Q: The target is nitrogen regulatory protein P-II from the Terrabacteria group: MELKNAKLVVIITEAAIESNIISLIKSMGIKGYTIYHGVTGEGDRGVRFGSGGLGGFGENVRIETVISSEEKAEKVMREVCEQYLNNYAGIVYATDVRVIRIEKFSKK

The starting antibody Fv, numbered sequentially along each chain, is: VH: EVQLQESGTELVKPGASVKISCKASGYTFTKHSMHWVKQRPEQGLEWIGYISPYVDFSKYNEKFKVKATLTADQSSSTAYMQLNSLTSEDSAVYFCKRLLNKEDGMDYWGQGTTLTVSS VL: DIELTQSPSSLSASLGGKVTITCKASQDLLRLLGWYQHKPGKGPRLLIHYISNRAPGIPSRFRGSGSGRDYSFSISNLEGGDIATYYCLQELQGWTFGGGTKLEIK

Modelled complex:
Amino acid sequence: MELKNAKLVVIITEAAIESNIISLIKSMGIKGYTIYHGVTGEGDRGVRFGSGGLGGFGENVRIETVISSEEKAEKVMREVCEQYLNNYAGIVYATDVRVIRIEKFSKK
Amino acid sequence: EVQLQESGTELVKPGASVKISCKASGYTFTKHSMHWVKQRPEQGLEWIGYISPYVDFSKYNEKFKVKATLTADQSSSTAYMQLNSLTSEDSAVYFCKRLLNKEDGMDYWGQGTTLTVSS
Amino acid sequence: DIELTQSPSSLSASLGGKVTITCKASQDLLRLLGWYQHKPGKGPRLLIHYISNRAPGIPSRFRGSGSGRDYSFSISNLEGGDIATYYCLQELQGWTFGGGTKLEIK
């Protein structure tokens, strides 16, 4: 078994657009992801665009995906920002990870 | 000033292909998606798809997925749409359009390319 | 796919009057609904984005409202220059234009 370098891409955004984010990254060839519901945070750092009468703060989701290619990780992060994070609160970031790789979906 | 300059009027024969261009200026071409829209008087406006130039990623309206191919050339700040296997149904005005930026509320369209498919 | 049902398909109204156009979506658009004006021989022109926000240079007599799946657009104090076809557009998942509303002024 060998440890492989990869990027963990993390998307934290409004729960309302979860399905739209998932649809986008799947169309970019992302096959594996993990979704954390019920995410609460203090100091949501994004600018929020709510309807004034609906309470102002929605639930957030955290979407994680491990991407083996640094180039593909950057493309995913940029596309998510371009298509959704100009209109909805959120952040996308990546960190370096090591994985024991047993699946081929993260190679691309 | 943001400008989208499309190629001019095209007259082509059925069965041929055409490549329509949209040259962008006045902004960083790679920071914004470019959309394409078909306009016919009786059919109204139809979305074809978009391209994200930096990412080189395209997404299509399913209706146009076989008909159209979207590409971009970062070095010339130009988006392209190729239409294949032309028929009279492809005669239309085609617009390129930059994705709306919510912060300034500005919407930018090319001047339109009139395509006529005739024998 | 998100469907937009725009009503009516045509309208006729008097100068100085008011018209209202509706757009019904197959799902919540999460504020990503706009209204466009299209005149023959010209490219479409953005009037309203984010349901109710007027684009730069658009007079206050153009108004948008709605939420969820039901949206309205109105033009008050109608002028001859308002003769055009009007479209709603959703941008949440791909793009869908409404079928259009042709406005005539008598």

A: The structures here are computed, so every effect on binding is a prediction rather than a measurement.

Q: What does the first step, heavy Ser52Asp, do?

A: This CDR-H2 serine hydrogen-bonds to target Glu79. The mutation is predicted to destabilize the complex greatly, and no reliable pose emerges. The site probably needs a small hydrogen-bond donor, whereas aspartate sets one negative charge against another.

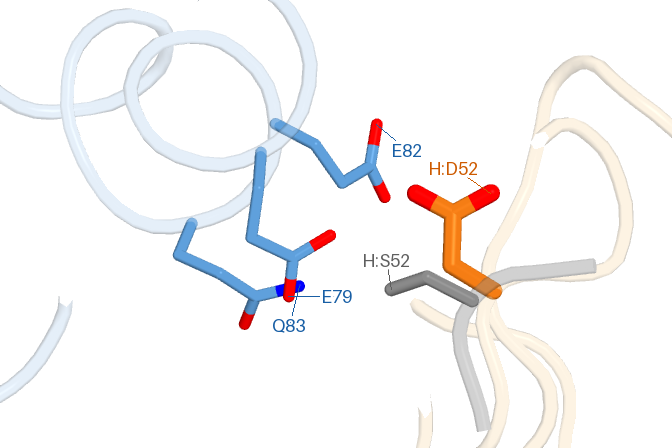
Heavy Ser52Asp near target Glu79, Glu82 and Gln83, with the old side chain gray, the new one orange and target residues blue. These views use one predicted model apiece and draw its polar contacts as dashes; the text goes by what most predictions agree on, which may be fewer bonds.

Q: What about heavy His32Tyr, in CDR-H1?

A: The histidine only grazes target Glu82. Predicted stability is essentially unchanged, so the starting sequence remains the working design. Tyrosine is just as peripheral, and hydrogen bonds gained elsewhere, from heavy Ser33 to target Glu82 and from light Tyr50 to the target Asn87 backbone, bring no clear benefit.

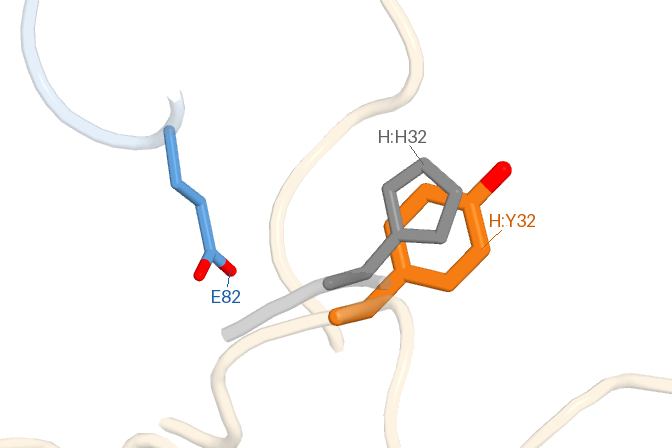
Heavy His32Tyr beside target Glu82.

Q: And heavy Tyr50Leu/Phe57Val/Lys102Arg together?

A: In CDR-H2, Tyr50 hydrogen-bonds to target Glu79 and rests against Gln83, while Phe57 lies on target Ser27, Met28 and Glu79. Lys102, in CDR-H3, hydrogen-bonds to the target Asn86 backbone. A large destabilization is predicted, with no dependable placement of the antibody. Losing two aromatic rings may strip away important packing, but no one mutation can be blamed.

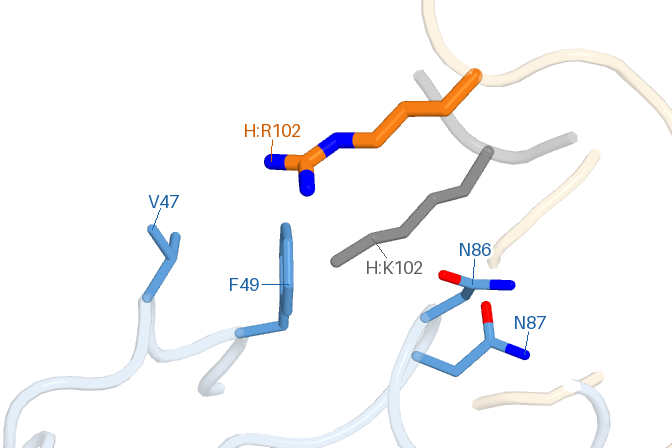
Heavy Lys102Arg with target Val47, Phe49, Asn86 and Asn87.

Q: How does light Leu92Tyr fare?

A: This CDR-L3 leucine sits against target Asn20 and Tyr88, and its backbone hydrogen-bonds to target Tyr84. The mutation is predicted to destabilize the complex. Tyrosine still meets target Tyr88 and bonds to the target Ala16 backbone, but its own backbone now bonds to target Asn20. Heavy Lys102, light Leu30 and light Gln93 each lose a hydrogen bond, suggesting that the bulkier ring shifts the surrounding fit.

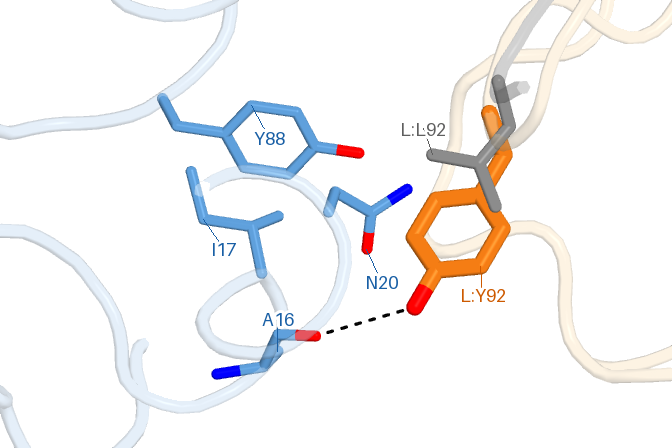
Light Leu92Tyr among target Ala16, Ile17, Asn20 and Tyr88.

Q: What happens with heavy Phe57Arg?

A: The phenylalanine covers target Ser27, Met28 and Glu79. Predicted stability stays about level, and the mutation is not kept. The antibody adopts a different pose, however, with the arginine forming a salt bridge to target Glu14 and a hydrogen bond to target Asn60. This therefore says little about whether arginine suits the original patch.

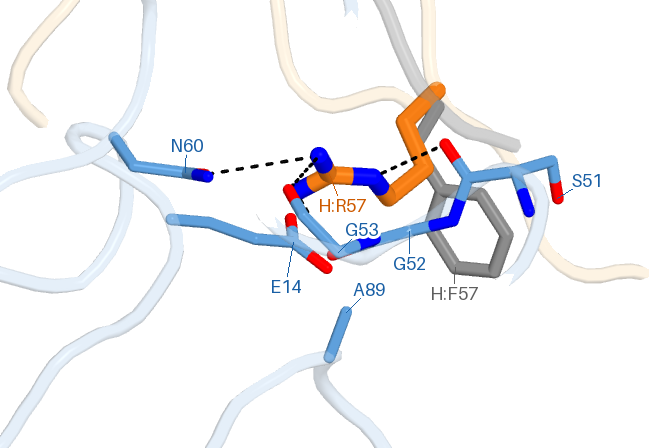
Heavy Phe57Arg with target residues including Glu14 and Asn60.

Q: And heavy Tyr54Thr, in the same loop?

A: The tyrosine hydrogen-bonds to target Glu74 and leans on target Arg78. Replacing it is predicted to destabilize the complex. Threonine seems too short for either job, missing Glu74 and only brushing Arg78. Heavy Val55 picks up contact with that arginine, but light Arg31 loses its bond to the target Asn87 backbone.

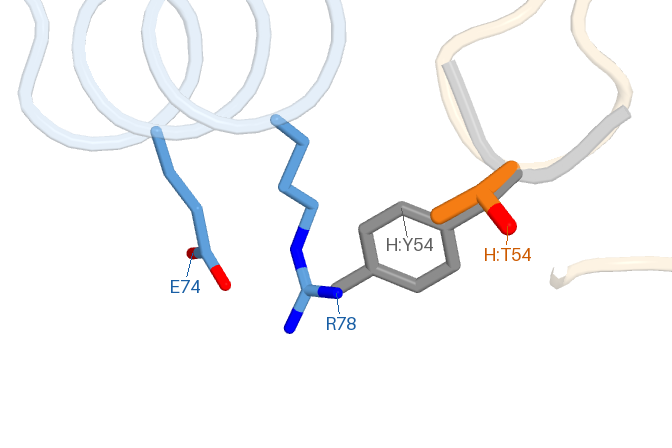
Heavy Tyr54Thr beside target Glu74 and Arg78.

Q: What does heavy Lys102Leu do?

A: It replaces the lysine that bonds to the target Asn86 backbone, and is predicted to destabilize the complex severely. There is no trustworthy pose to inspect. A branched hydrocarbon may sit poorly by this polar part of the target, though whether charge, reach or hydrogen bonding matters most is unclear.

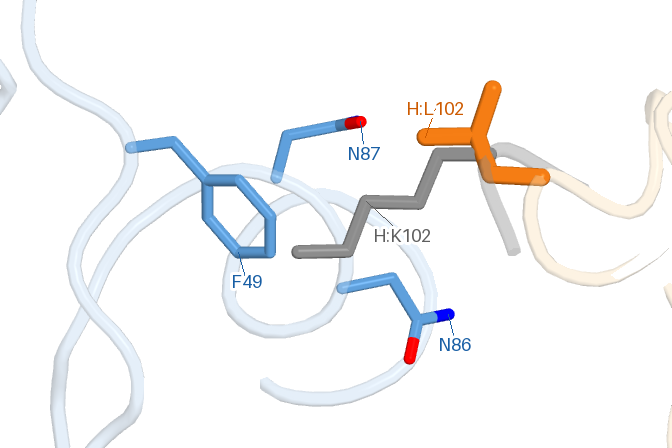
Heavy Lys102Leu near target Phe49, Asn86 and Asn87.

Q: How about heavy Phe57His?

A: This again changes the ring lying on target Ser27, Met28 and Glu79. The prediction is strong destabilization, with the binding arrangement left uncertain. Histidine is smaller and more polar, so this pose may rely on a broad nonpolar face against the methionine. That would also fit the move to another pose with arginine.

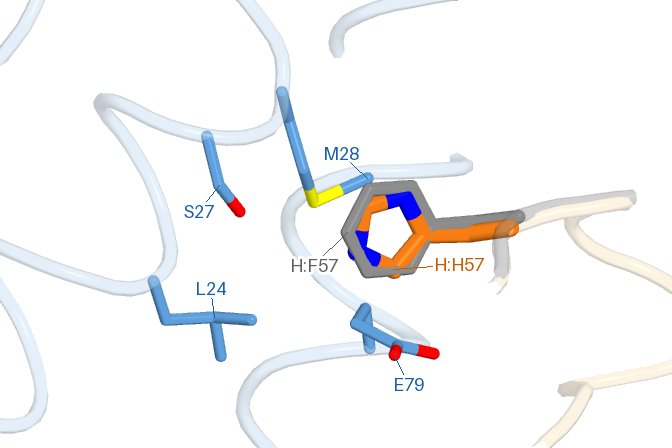
Heavy Phe57His with target Leu24, Ser27, Met28 and Glu79.

Q: What comes of heavy Ser52Val?

A: The serine's partner is target Glu79. Valine is predicted to destabilize the complex greatly and yields no convincing pose. Since a neutral replacement fares as badly as aspartate, charge cannot be the whole story, and the hydroxyl and small size probably matter.

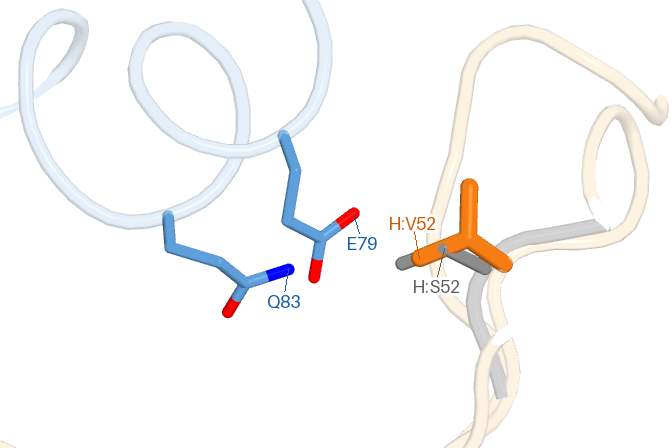
Heavy Ser52Val near target Glu79 and Gln83.

Q: The next step combines heavy Tyr54Glu/Lys59Asn with light Arg31Met. What follows?

A: Heavy Tyr54 engages target Glu74 and Arg78, heavy Lys59 skims target Ser23, and light Arg31, in CDR-L1, bonds to the target Asn87 backbone. Together the mutations are predicted to destabilize the complex sharply, leaving its geometry unresolved. Glutamate near target Glu74 could be repelled, and methionine lacks arginine's hydrogen-bond donors, but these effects cannot be separated.

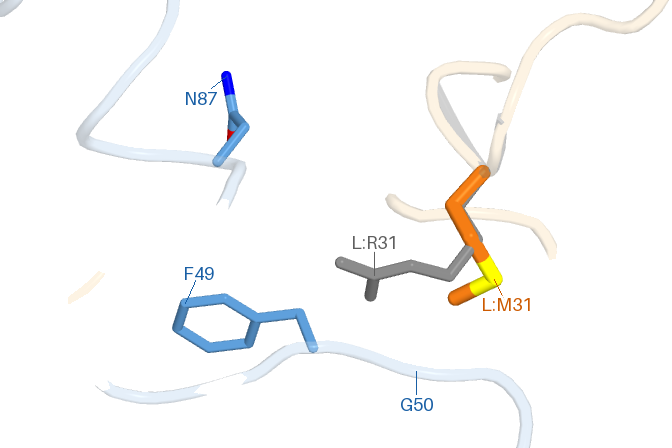
Light Arg31Met with target Phe49, Gly50 and Asn87.

Q: What about heavy Asn101Arg?

A: This CDR-H3 asparagine has no consistent contact with the target. The mutation is predicted to stabilize the complex and enters the working design. Arginine forms a salt bridge with target Glu82 and lies against target Asn86. Its reach and charge apparently outweigh the loss of the bonds from heavy Lys102 and light Arg31 to the target backbone.

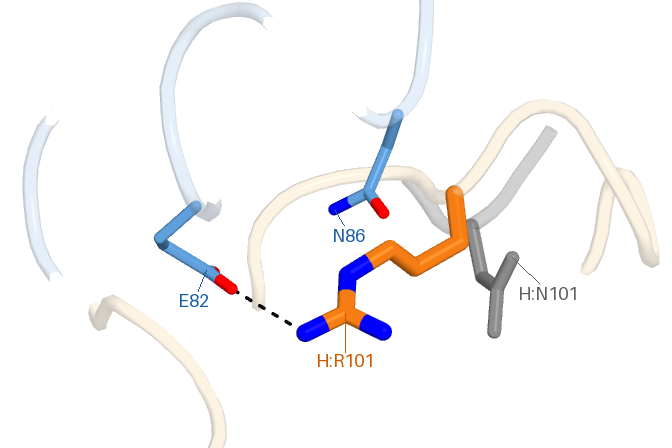
Heavy Asn101Arg beside target Glu82 and Asn86.

Q: On that background, what does heavy Lys59Tyr do?

A: The CDR-H2 lysine now lightly touches target Ser23 and Ser27. Tyrosine is predicted to destabilize the complex and is dropped. It settles against target Ser27, and heavy Lys102 gains a bond to the target Asn87 backbone, so the contacts do not explain the loss.

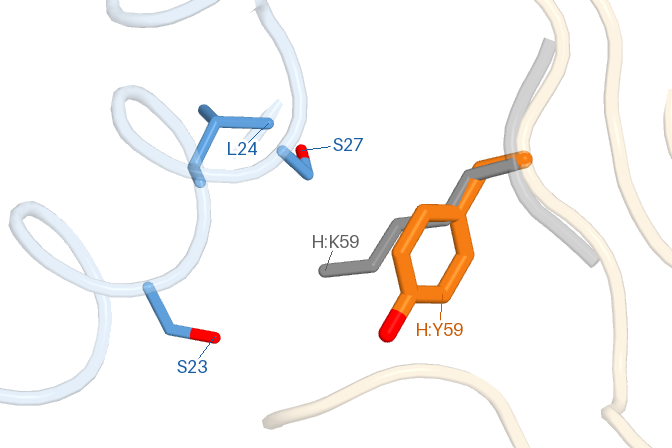
Heavy Lys59Tyr near target Ser23, Leu24 and Ser27.

Q: And heavy Leu99Lys?

A: This CDR-H3 leucine rests on target Glu82. Lysine is predicted to stabilize the complex, so it is carried forward. It lies along target Glu82 and Gln83, while heavy Ser33 gains a hydrogen bond to that glutamate. A positive side chain plausibly suits this acidic, polar surface better, although it forms no salt bridge in the model.

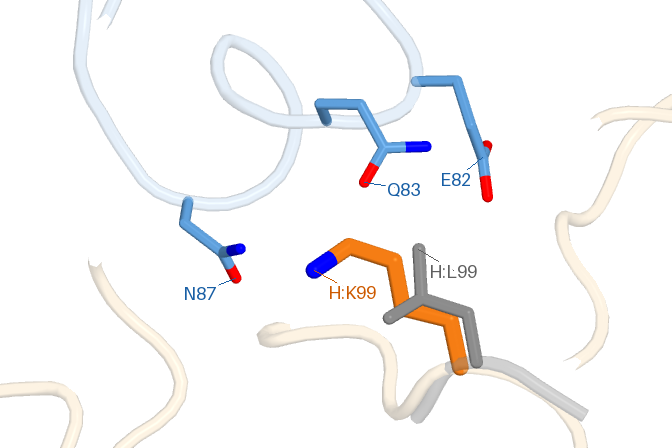
Heavy Leu99Lys with target Glu82, Gln83 and Asn87.

Q: What happens with heavy Lys31Ser/Val55Thr plus light Leu30Val?

A: Heavy Lys31, in CDR-H1, hardly reaches target Glu82, and heavy Val55 sits against target Lys75. Light Leu30, in CDR-L1, contacts target Ala16 and Tyr88, bonding to the latter through its backbone. The set is predicted to stabilize the complex, and all three join the working design.

Heavy Ser31 stays marginal, heavy Thr55 adds a hydrogen bond to target Glu79, and light Val30 adds contact with target Ile17. Elsewhere, light Arg31 gains a salt bridge to target Glu14 and packing against Tyr88, and the heavy Lys102 backbone bonds to target Asn87. The gain may thus come from both chains, with no single mutation shown to be responsible.

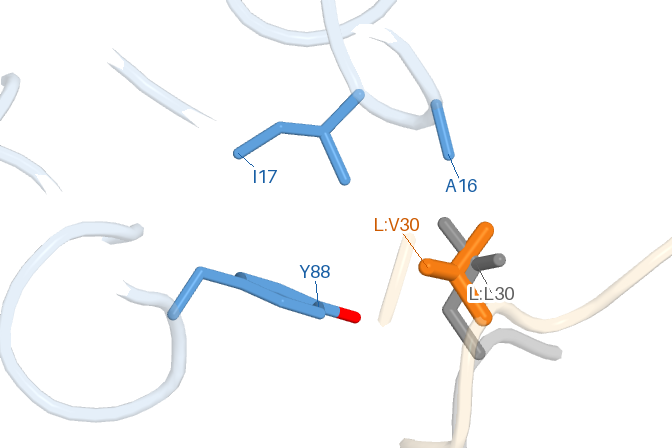
Light Leu30Val among target Ala16, Ile17 and Tyr88.

Q: How does heavy Ser52Glu fare?

A: The serine still hydrogen-bonds to target Glu79. Major destabilization is predicted, and the antibody cannot be placed with any certainty. Like aspartate and valine, glutamate is larger and lacks the hydroxyl, which supports the idea of a tight site needing a donor.

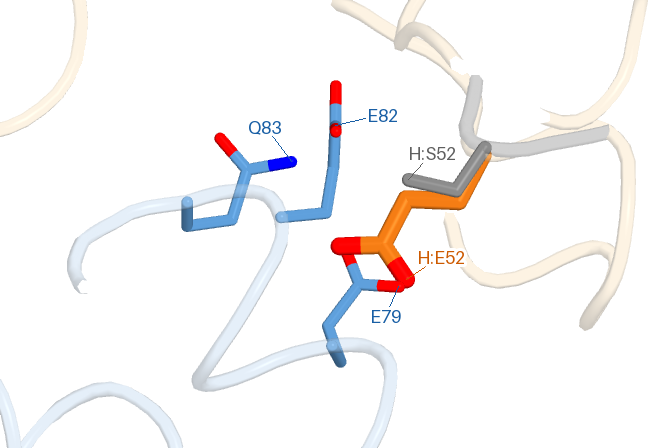
Heavy Ser52Glu near target Glu79, Glu82 and Gln83.

Q: What about heavy Leu100Tyr, in CDR-H3?

A: The leucine makes only glancing contact with target Asn87. The complex is predicted to be about as stable as before, and the working design stands. Tyrosine finds no lasting partner, suggesting that this side chain contributes little directly. Heavy Lys102 loses its contacts with target Asn87 at no evident cost.

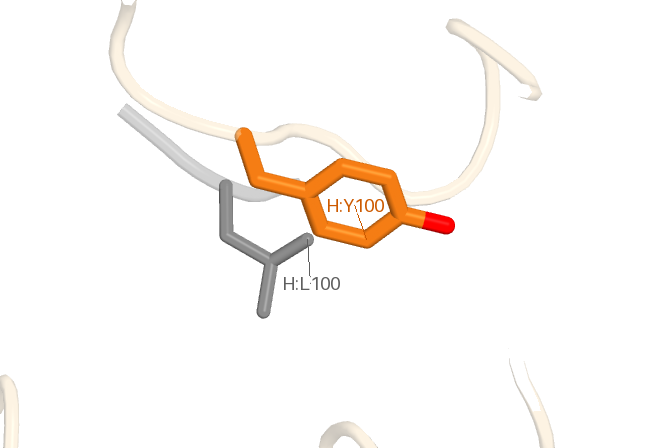
Heavy Leu100Tyr, with no target residue close enough to be drawn.

Q: And heavy Thr55Val with light Leu32Gly/Gln93Asn?

A: Heavy Thr55 touches target Lys75 and bonds to Glu79. Light Leu32 lies against target Asn87 and Tyr88, and light Gln93 hydrogen-bonds to target Asn20 and Ser23. Predicted stability hardly moves, and the set is not adopted. Valine contacts both of threonine's partners without the hydrogen bond, glycine just grazes target Tyr88, and asparagine skims target Asn20 and Tyr84. The lost interactions may be dispensable, or the mutations may offset one another.

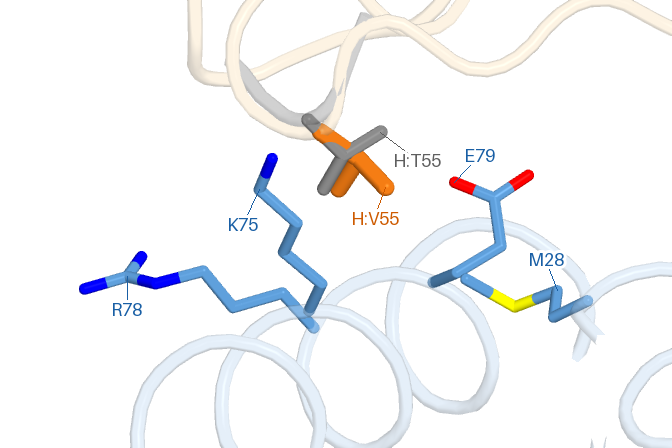
Heavy Thr55Val with target Met28, Lys75, Arg78 and Glu79.

Q: Which design is best overall?

A: The one carrying heavy Lys31Ser/Val55Thr/Leu99Lys/Asn101Arg and light Leu30Val, which together are predicted to stabilize the complex greatly relative to the start: VH: EVQLQESGTELVKPGASVKISCKASGYTFTSHSMHWVKQRPEQGLEWIGYISPYTDFSKYNEKFKVKATLTADQSSSTAYMQLNSLTSEDSAVYFCKRKLRKEDGMDYWGQGTTLTVSS VL: DIELTQSPSSLSASLGGKVTITCKASQDLVRLLGWYQHKPGKGPRLLIHYISNRAPGIPSRFRGSGSGRDYSFSISNLEGGDIATYYCLQELQGWTFGGGTKLEIK

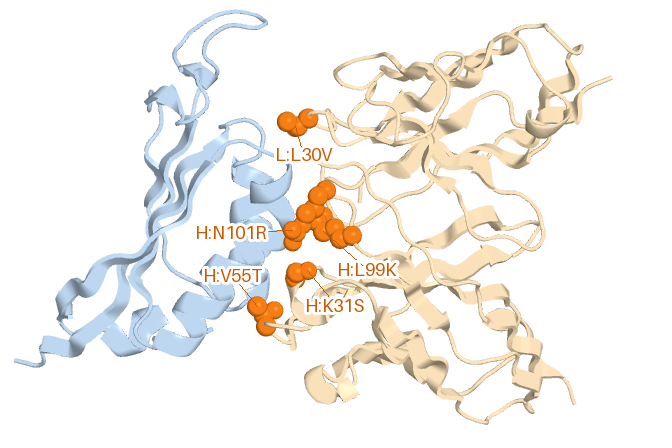
The whole final complex, with the target pale blue, the binder pale orange and side chains that differ from the start as orange spheres.

Q: What does this target want from a binder?

A: The predictions favor long, positive side chains at heavy 99 and 101, facing the target helix around Glu82, and each helps as a single mutation. Along the same helix, they favor a small hydroxyl at heavy 52 for target Glu79 and tyrosine at heavy 54 for target Glu74 and Arg78. They also support keeping heavy Phe57 against target Met28 and heavy Lys102 near target Asn86 and Asn87.

Around target Ala16, Asn20 and Tyr88, the preferred design has aliphatic residues at light 30 and 92, although light Val30, like heavy Thr55, is supported only as part of a group.

The predictions argue against acidic or branched residues at heavy 52, a short side chain at heavy 54, histidine at heavy 57, leucine at heavy 102, and tyrosine at heavy 59 or light 92. Extra contacts alone do not ensure a predicted gain, and the clearest gains come from complementing the charge of the acidic helix while leaving its CDR-H2 anchors intact.